# Mutations at the interface between a minibinder and a putative DsrE family protein

A loop arginine is the most distinctive residue of this site on the target, a putative DsrE family protein from Desulfovibrionaceae. It offers a binder a positive charge, hydrogen-bonding groups and a long side chain to lie against. The binder is an 86-residue miniprotein. All structures and binding outcomes described here come from prediction, and none has been measured.

Target sequence: MSKYLFVLARGPEDGGRVERCLRLARLAVLKGHEVSLFLMDEAVLLAQRFICSQPDKLPEVAPDALCQHFQFLRKARASILLDVHSARQRLGIRPALPSGLALMSDAAMLDLAEESKVFSF

Starting binder sequence: SKEEALKEILKEVRELMAEAYEIRKKEPGFDYKQFKKNFKRQVEHMARQSGLDSPKYMKRIYKLLGELFAKYGKKNKKDRKERGLN

The predicted pose of the binder on its target:
Amino acid sequence: MSKYLFVLARGPEDGGRVERCLRLARLAVLKGHEVSLFLMDEAVLLAQRFICSQPDKLPEVAPDALCQHFQFLRKARASILLDVHSARQRLGIRPALPSGLALMSDAAMLDLAEESKVFSF
Amino acid sequence: SKEEALKEILKEVRELMAEAYEIRKKEPGFDYKQFKKNFKRQVEHMARQSGLDSPKYMKRIYKLLGELFAKYGKKNKKDRKERGLN
């Protein structure tokens, strides 16, 4: 139907904003839209915190609802993209990313945004 | 292998269908016909992203979708009747 791009710059410390972003992305998937989630700044840390399917491996500040939203998006093959600059700064030179997650440059993100309805959080 | 990827995607499609139906059925004005169309598009996307979009693999994926759409169609009819909807 439509392409949606969710840009998230907040990390685990802003769980309410993160929850709203992920919940709306999940709903967009359910409504038949093509969904991309672009993680930048502190939000790249979410990629490491939501890797495990076991609840006891989740960070204390990442509630079960956030994990459920993220797992839904991964199963549904939503595009989960990390800003290459933010990932280098916060995850290291060669971060161990889960399957289905990819790095993306600012330039490529802007190309994607040109064809998308953009929501920023 | 491709066969292992297919078995995994079939399992994920079952899980997503159950999850999606429970979320969507609670919304006022839930339209099961439109839900099926949207879910089929989502599964086609999943197949493409997993390299399983050839006719051979899609035949098996569409067979599962038909079974799930029939199962949840009966469930939707029952759920509407229990709420006093036609």

In the starting design, that arginine, target R77, forms a salt bridge with E12 on binder helix 1 and meets H45, M46, Q49 and S50 on binder helix 2. Beside it, target F72, K75 and A76 present a helical surface. The site continues across another target helix, bearing R26, V29, L30 and K31, to the loop residue G32. Each design makes one mutation in the best design so far and is compared with it.

## The surface around target A76 and R77

In the first design, L to D at position 16 is a large predicted loss for binding. Binder L16, on helix 1, rests against target F72, K75 and A76, whereas the aspartate variant cannot be placed reliably on the target. A short, charged side chain is probably a poor substitute on this largely nonpolar surface. Leucine is retained.

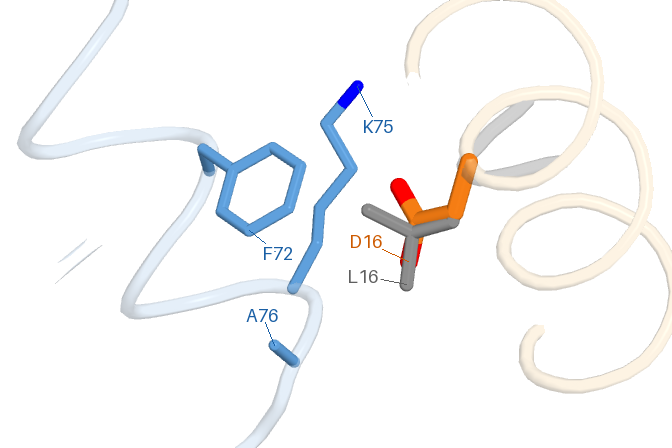
L to D at position 16, overlaid on the earlier pose, with the old side chain in gray, the new one in orange and target F72, K75 and A76 in blue. The close-ups each come from a single predicted structure, whose polar contacts are dashed; a bond that most other predictions lack is treated as absent in the text.

Consider M to D at position 46, which is predicted to worsen binding greatly. From helix 2, binder M46 lies against target A76 and R77. With aspartate, the binding arrangement becomes uncertain. Although an acid could in principle pair with arginine, this position appears to need methionine's nonpolar bulk, and the mutation is dropped.

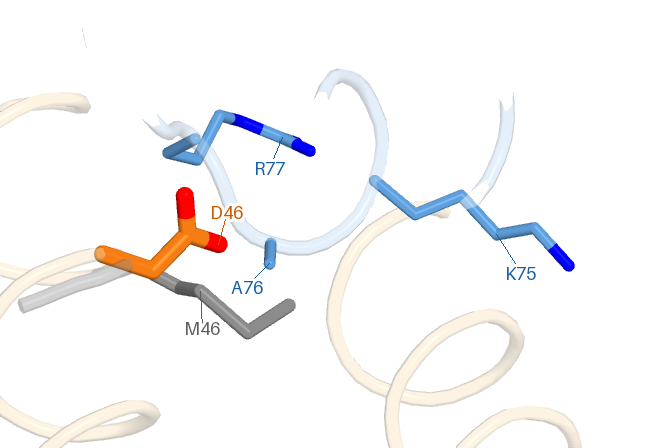
M to D at position 46, overlaid on the earlier pose, with target K75, A76 and R77.

Binding to the target under Q to E at position 42 is predicted to be severely impaired. Binder Q42, on helix 2, touches target V29 and A76 and hydrogen bonds to the A76 backbone. The variant yields no dependable complex. Glutamate has a similar shape, so the likely problem is a charge that is costly to bury and cannot donate a hydrogen bond. The starting design remains the best design so far.

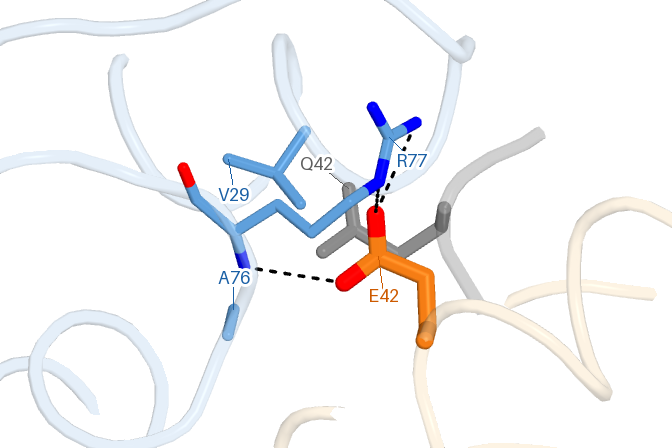
Q to E at position 42, with target V29, A76 and R77.

By the same comparison, E to D at position 12 is a large gain for predicted binding. The shorter acid keeps the salt bridge to target R77 and also settles against target K75. Meanwhile, binder Q42 leaves target A76, touches G32 and hydrogen bonds to the backbone of V29 and H33. Shortening the side chain may let the binder seat differently across the site. This becomes the best design so far, and D12 is carried forward.

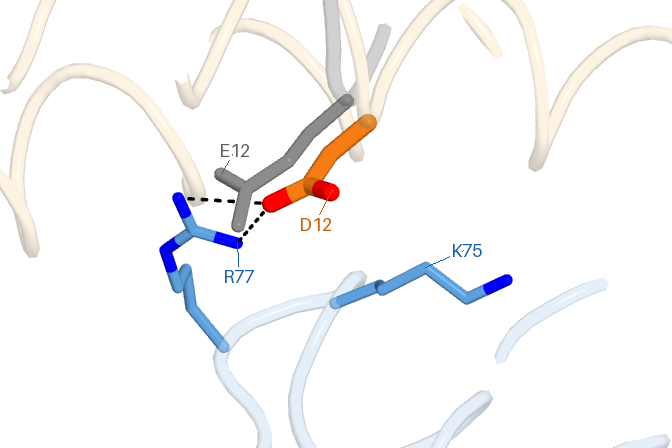
E to D at position 12, with target K75 and R77.

## Binder helix 2 at the edge of the site

Consider Q to K at position 34, which is expected to leave binding about the same. Neither side chain at this binder position makes a persistent target contact, which probably explains why the added charge matters little. Binder Q42 loses its contact with target G32 at no evident cost. The mutation is not kept.

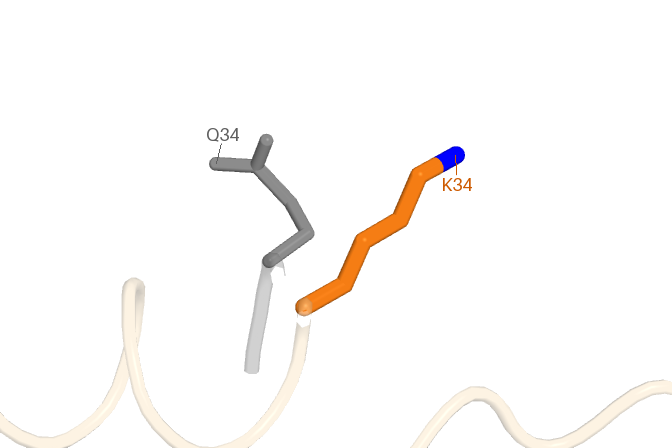
Q to K at position 34, with no target residue near enough to be drawn.

Binding under R to S at position 41 is essentially preserved in the prediction. Binder R41 leans on target M1 and hydrogen bonds to the backbone of target G32, while serine makes no lasting contact. These peripheral interactions therefore seem dispensable, although removing them brings no advantage and arginine stays.

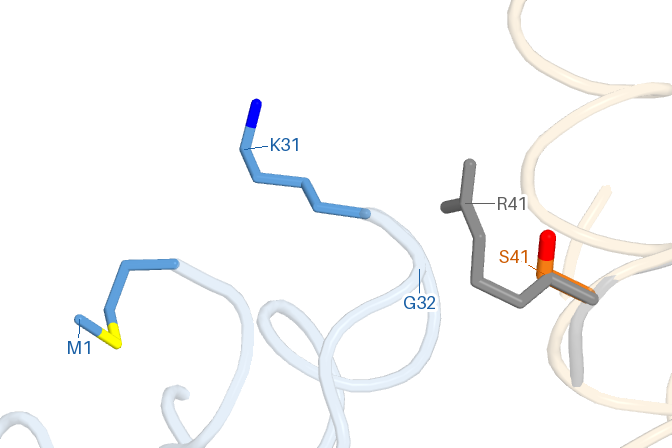
R to S at position 41, with target M1, K31 and G32.

## The target stretch from F72 to R77

As modelled, L to Q at position 16 is a large loss for binding. Where leucine covers target F72, K75 and A76, glutamine reaches only A76. Binder E19 also loses a salt bridge to target K75, and binder Q42 loses its hydrogen bond to target V29 and its contact with G32. Since neutral glutamine and charged aspartate both fare badly, the position probably depends on hydrophobic packing. Leucine is again retained.

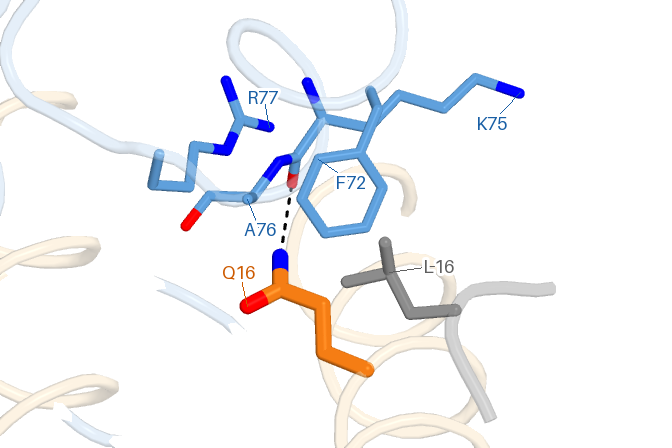
L to Q at position 16, with target F72, K75, A76 and R77.

Consider S to K at position 50, which is computed to weaken binding sharply. Binder S50, on helix 2, hydrogen bonds to target R77, and the lysine variant has no well-defined placement on the target. A long, positive side chain could repel or crowd the arginine, though there are no new contacts to confirm this. The mutation is discarded.

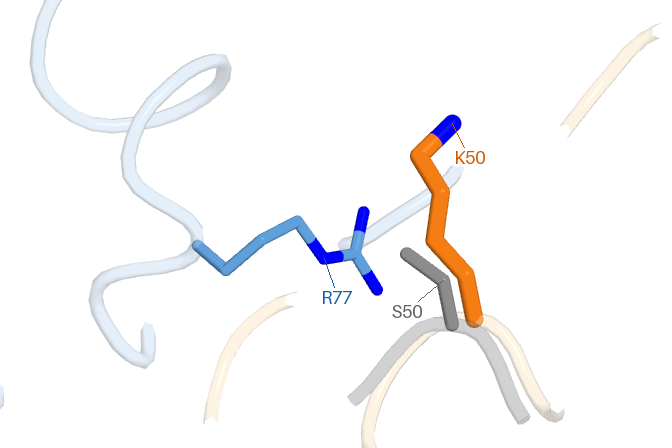
S to K at position 50, with target R77.

Binding to the target under M to R at position 46 is predicted to be strongly impaired. Methionine's packing against target A76 and R77 gives way to a complex too uncertain to interpret. Repulsion from R77 may contribute, but aspartate is also poorly tolerated here, so the simpler inference is that neither charge suits this packed position. Methionine stays.

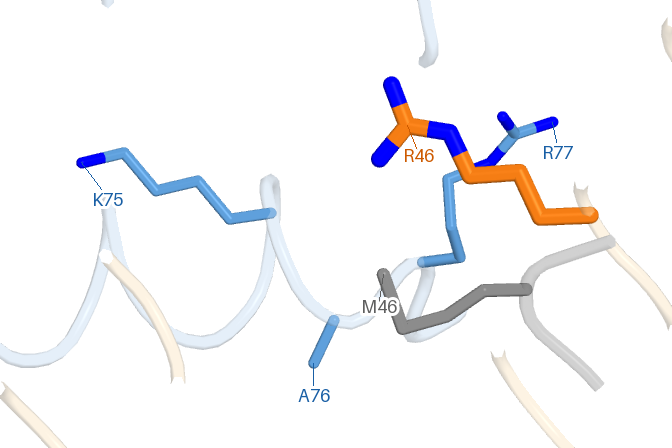
M to R at position 46, with target K75, A76 and R77.

## The helical surfaces around target L30 and F72

Judged from the prediction, R to M at position 24 is a gain for binding. Binder R24, on helix 1, touches target L30 but brings its positive charge close to target K31. Methionine keeps the L30 contact and adds target L27. Relief of repulsion and fuller coverage of the leucines may both help, and this design does not separate them. With D12 and M24, it becomes the best design so far.

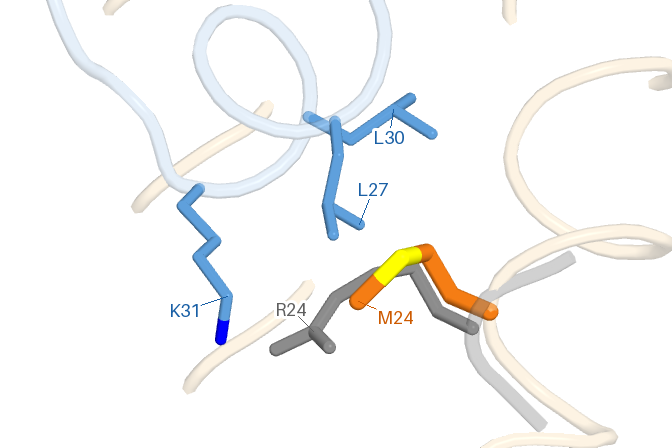
R to M at position 24, with target L27, L30 and K31.

Consider E to I at position 19, which leaves predicted binding largely alone. Binder E19, on helix 1, lies against target F72 and forms a salt bridge with target K75. Isoleucine retains only the contact with the aromatic ring. The salt bridge appears to add little, perhaps because binder E15 also pairs with K75. Glutamate is retained.

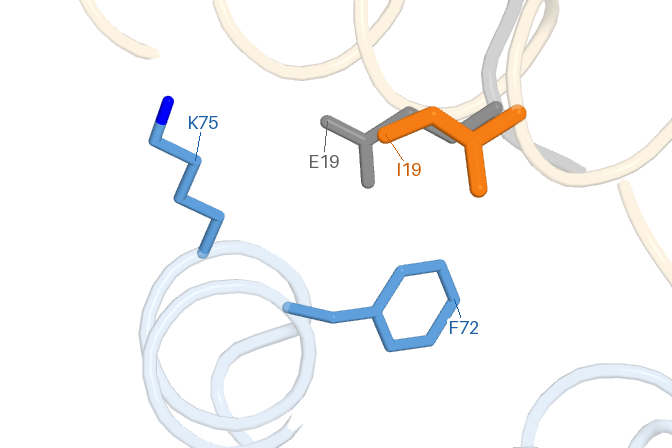
E to I at position 19, with target F72 and K75.

Binding to the target under Q to M at position 42 is predicted to improve. Glutamine touches target V29 and hydrogen bonds to the backbone of V29 and H33. Methionine gives up those bonds and packs against both V29 and A76, while binder N38 loses its hydrogen bond to the target K31 backbone. Taken with the glutamate result, this suggests a niche that prefers a nonpolar side chain, accepts a neutral amide and disfavors an acid. M42 joins D12 and M24 in the best design so far.

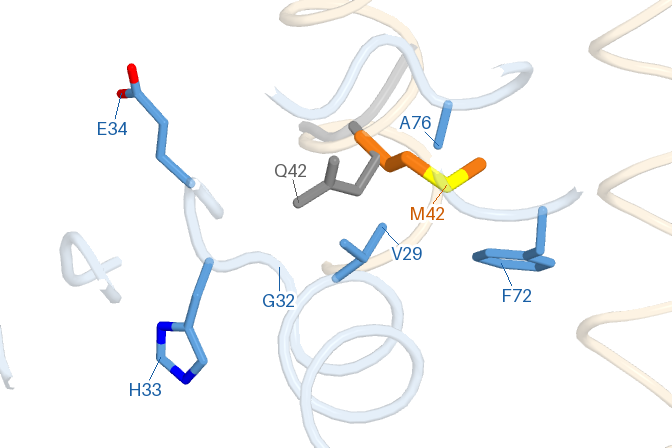
Q to M at position 42, with target V29, G32, H33, E34, F72 and A76.

In terms of predicted binding, I to T at position 23 is a neutral change. Binder I23, on helix 1, sits against target R26 and L30. Threonine maintains both contacts and adds a hydrogen bond to R26. Its similar branched shape may preserve the fit, with the new bond perhaps offsetting a smaller nonpolar surface. Isoleucine stays.

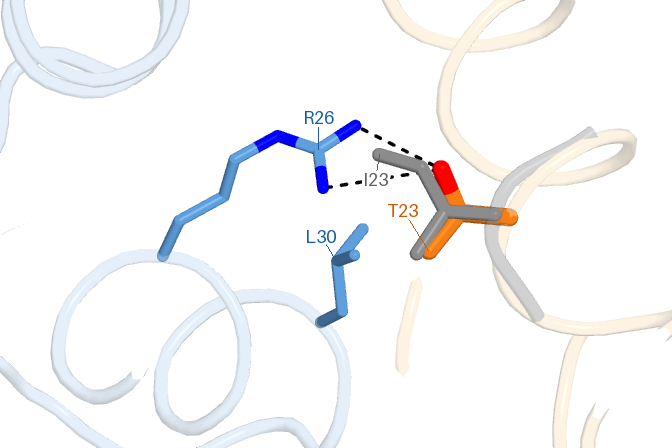
I to T at position 23, with target R26 and L30.

Consider E to P at position 19, which is expected to have little effect on binding. Proline holds neither the contact with target F72 nor the salt bridge to target K75, and binder S50 loses its hydrogen bond to target R77. Proline also tends to disturb helices, so the contacts do not explain this tolerance. As with isoleucine, the result suggests a minor role for the position, and the mutation is not kept.

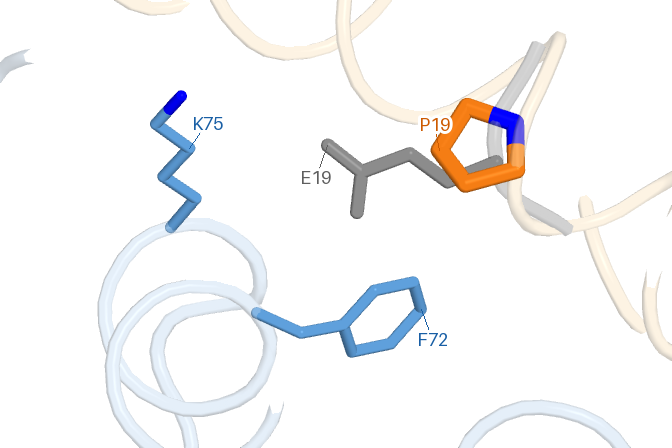
E to P at position 19, with target F72 and K75.

## Polar contacts near target R77, G32 and K75

Binding under S to P at position 50 is preserved in the model. Proline has no stable target contact in place of serine's hydrogen bond to R77, and binder Q49 also parts from that arginine. The bond thus seems optional, which points to charge or bulk as the likelier difficulty with lysine here. Serine is retained.

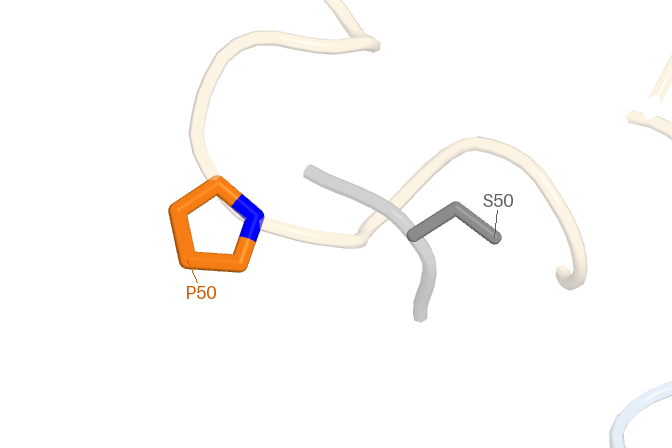
S to P at position 50, with the old binder overlaid on the new pose and no target residue near enough to be drawn.

As computed, R to K at position 41 is of little consequence for binding. Lysine keeps the positive charge and, like arginine, rests against target M1 and G32. This agrees with the earlier tolerance of serine and suggests a permissive position on binder helix 2. The best design so far is unchanged.

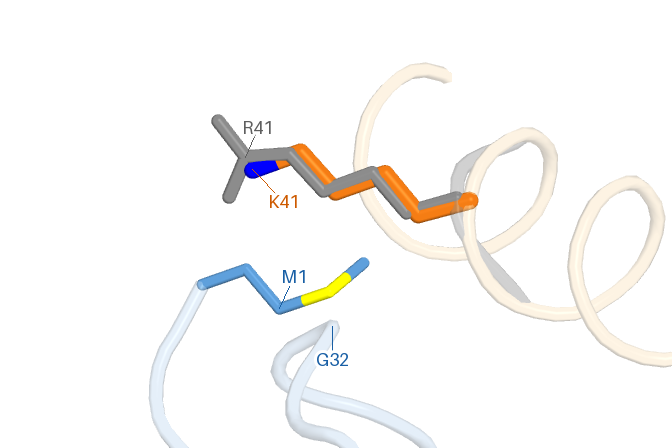
R to K at position 41, with target M1 and G32.

Consider N to D at position 38, which is predicted to leave binding much as it is. Binder N38, on helix 2, touches target K31 and G32, whereas aspartate touches only K31. No salt bridge appears despite the nearby lysine, which may be why the new charge brings no benefit. Asparagine stays.

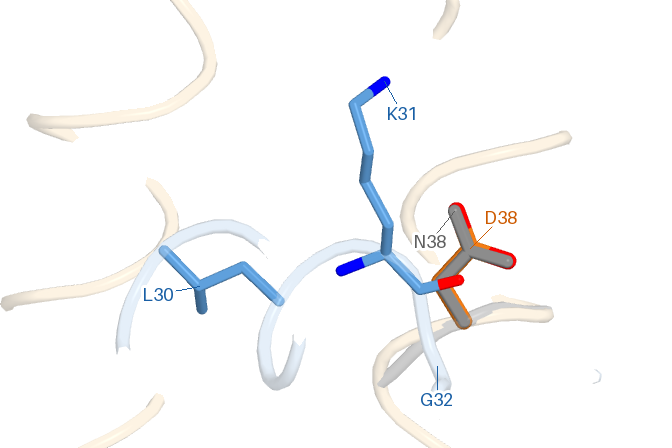
N to D at position 38, with target L30, K31 and G32.

Binding to the target under E to D at position 15 is predicted to be maintained. Either acid reaches from binder helix 1 to form a salt bridge with target K75, whose flexibility probably accommodates the difference in length. Binder N38 regains its hydrogen bond to the target K31 backbone without evident benefit. The mutation is not carried forward.

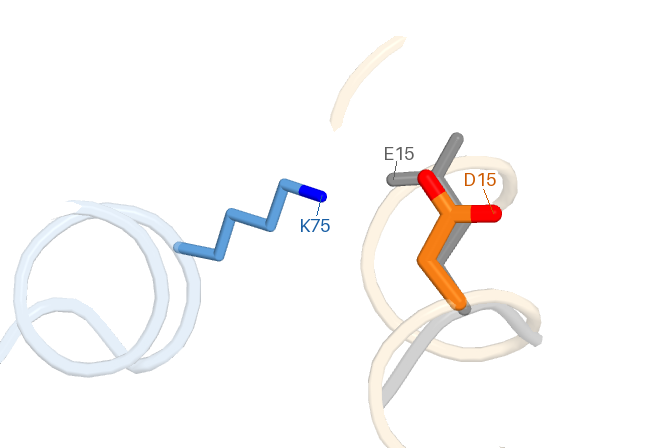
E to D at position 15, with target K75.

## The interface as a whole

The best design overall combines E to D at position 12, R to M at position 24 and Q to M at position 42. Its predicted binding is far better than that of the starting design, and its interface is modelled with confidence.

Final binder sequence: SKEEALKEILKDVRELMAEAYEIMKKEPGFDYKQFKKNFKRMVEHMARQSGLDSPKYMKRIYKLLGELFAKYGKKNKKDRKERGLN

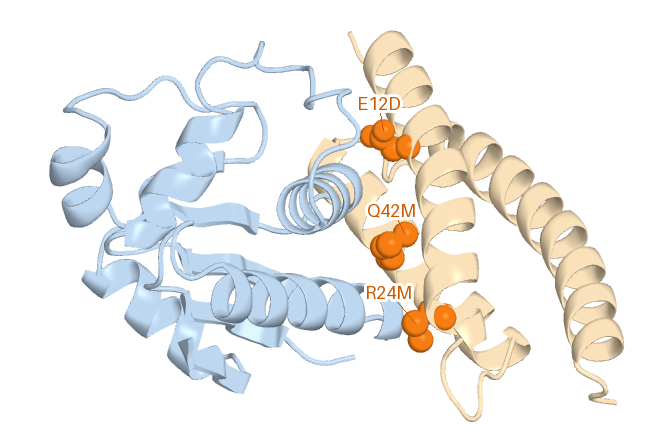
The whole final complex, with the target in pale blue, the binder in pale orange and the side chains that differ from the start as orange spheres.

The predictions favor a hydrophobic center, with binder L16, M42 and M46 gathered around target A76 and extending to V29, F72, K75 and R77. They also favor methionine over arginine at binder position 24, facing target L27 and L30. Beside this center, the short acid aspartate is preferred to glutamate at binder position 12, where it pairs with target R77, while either acid serves at position 15 opposite target K75. Binder positions 19, 23, 34, 38 and 41 tolerate the substitutions examined, and binder H45 and Q49 contact R77 but remain untested.

The features to avoid, according to the predictions, are a polar or acidic side chain at binder position 16, an acid at 42, either charge at 46 and lysine at 50. Several peripheral hydrogen bonds can be given up at little predicted cost, so the favored binder is one that covers the target's nonpolar surface and meets R77 with a well-placed acid.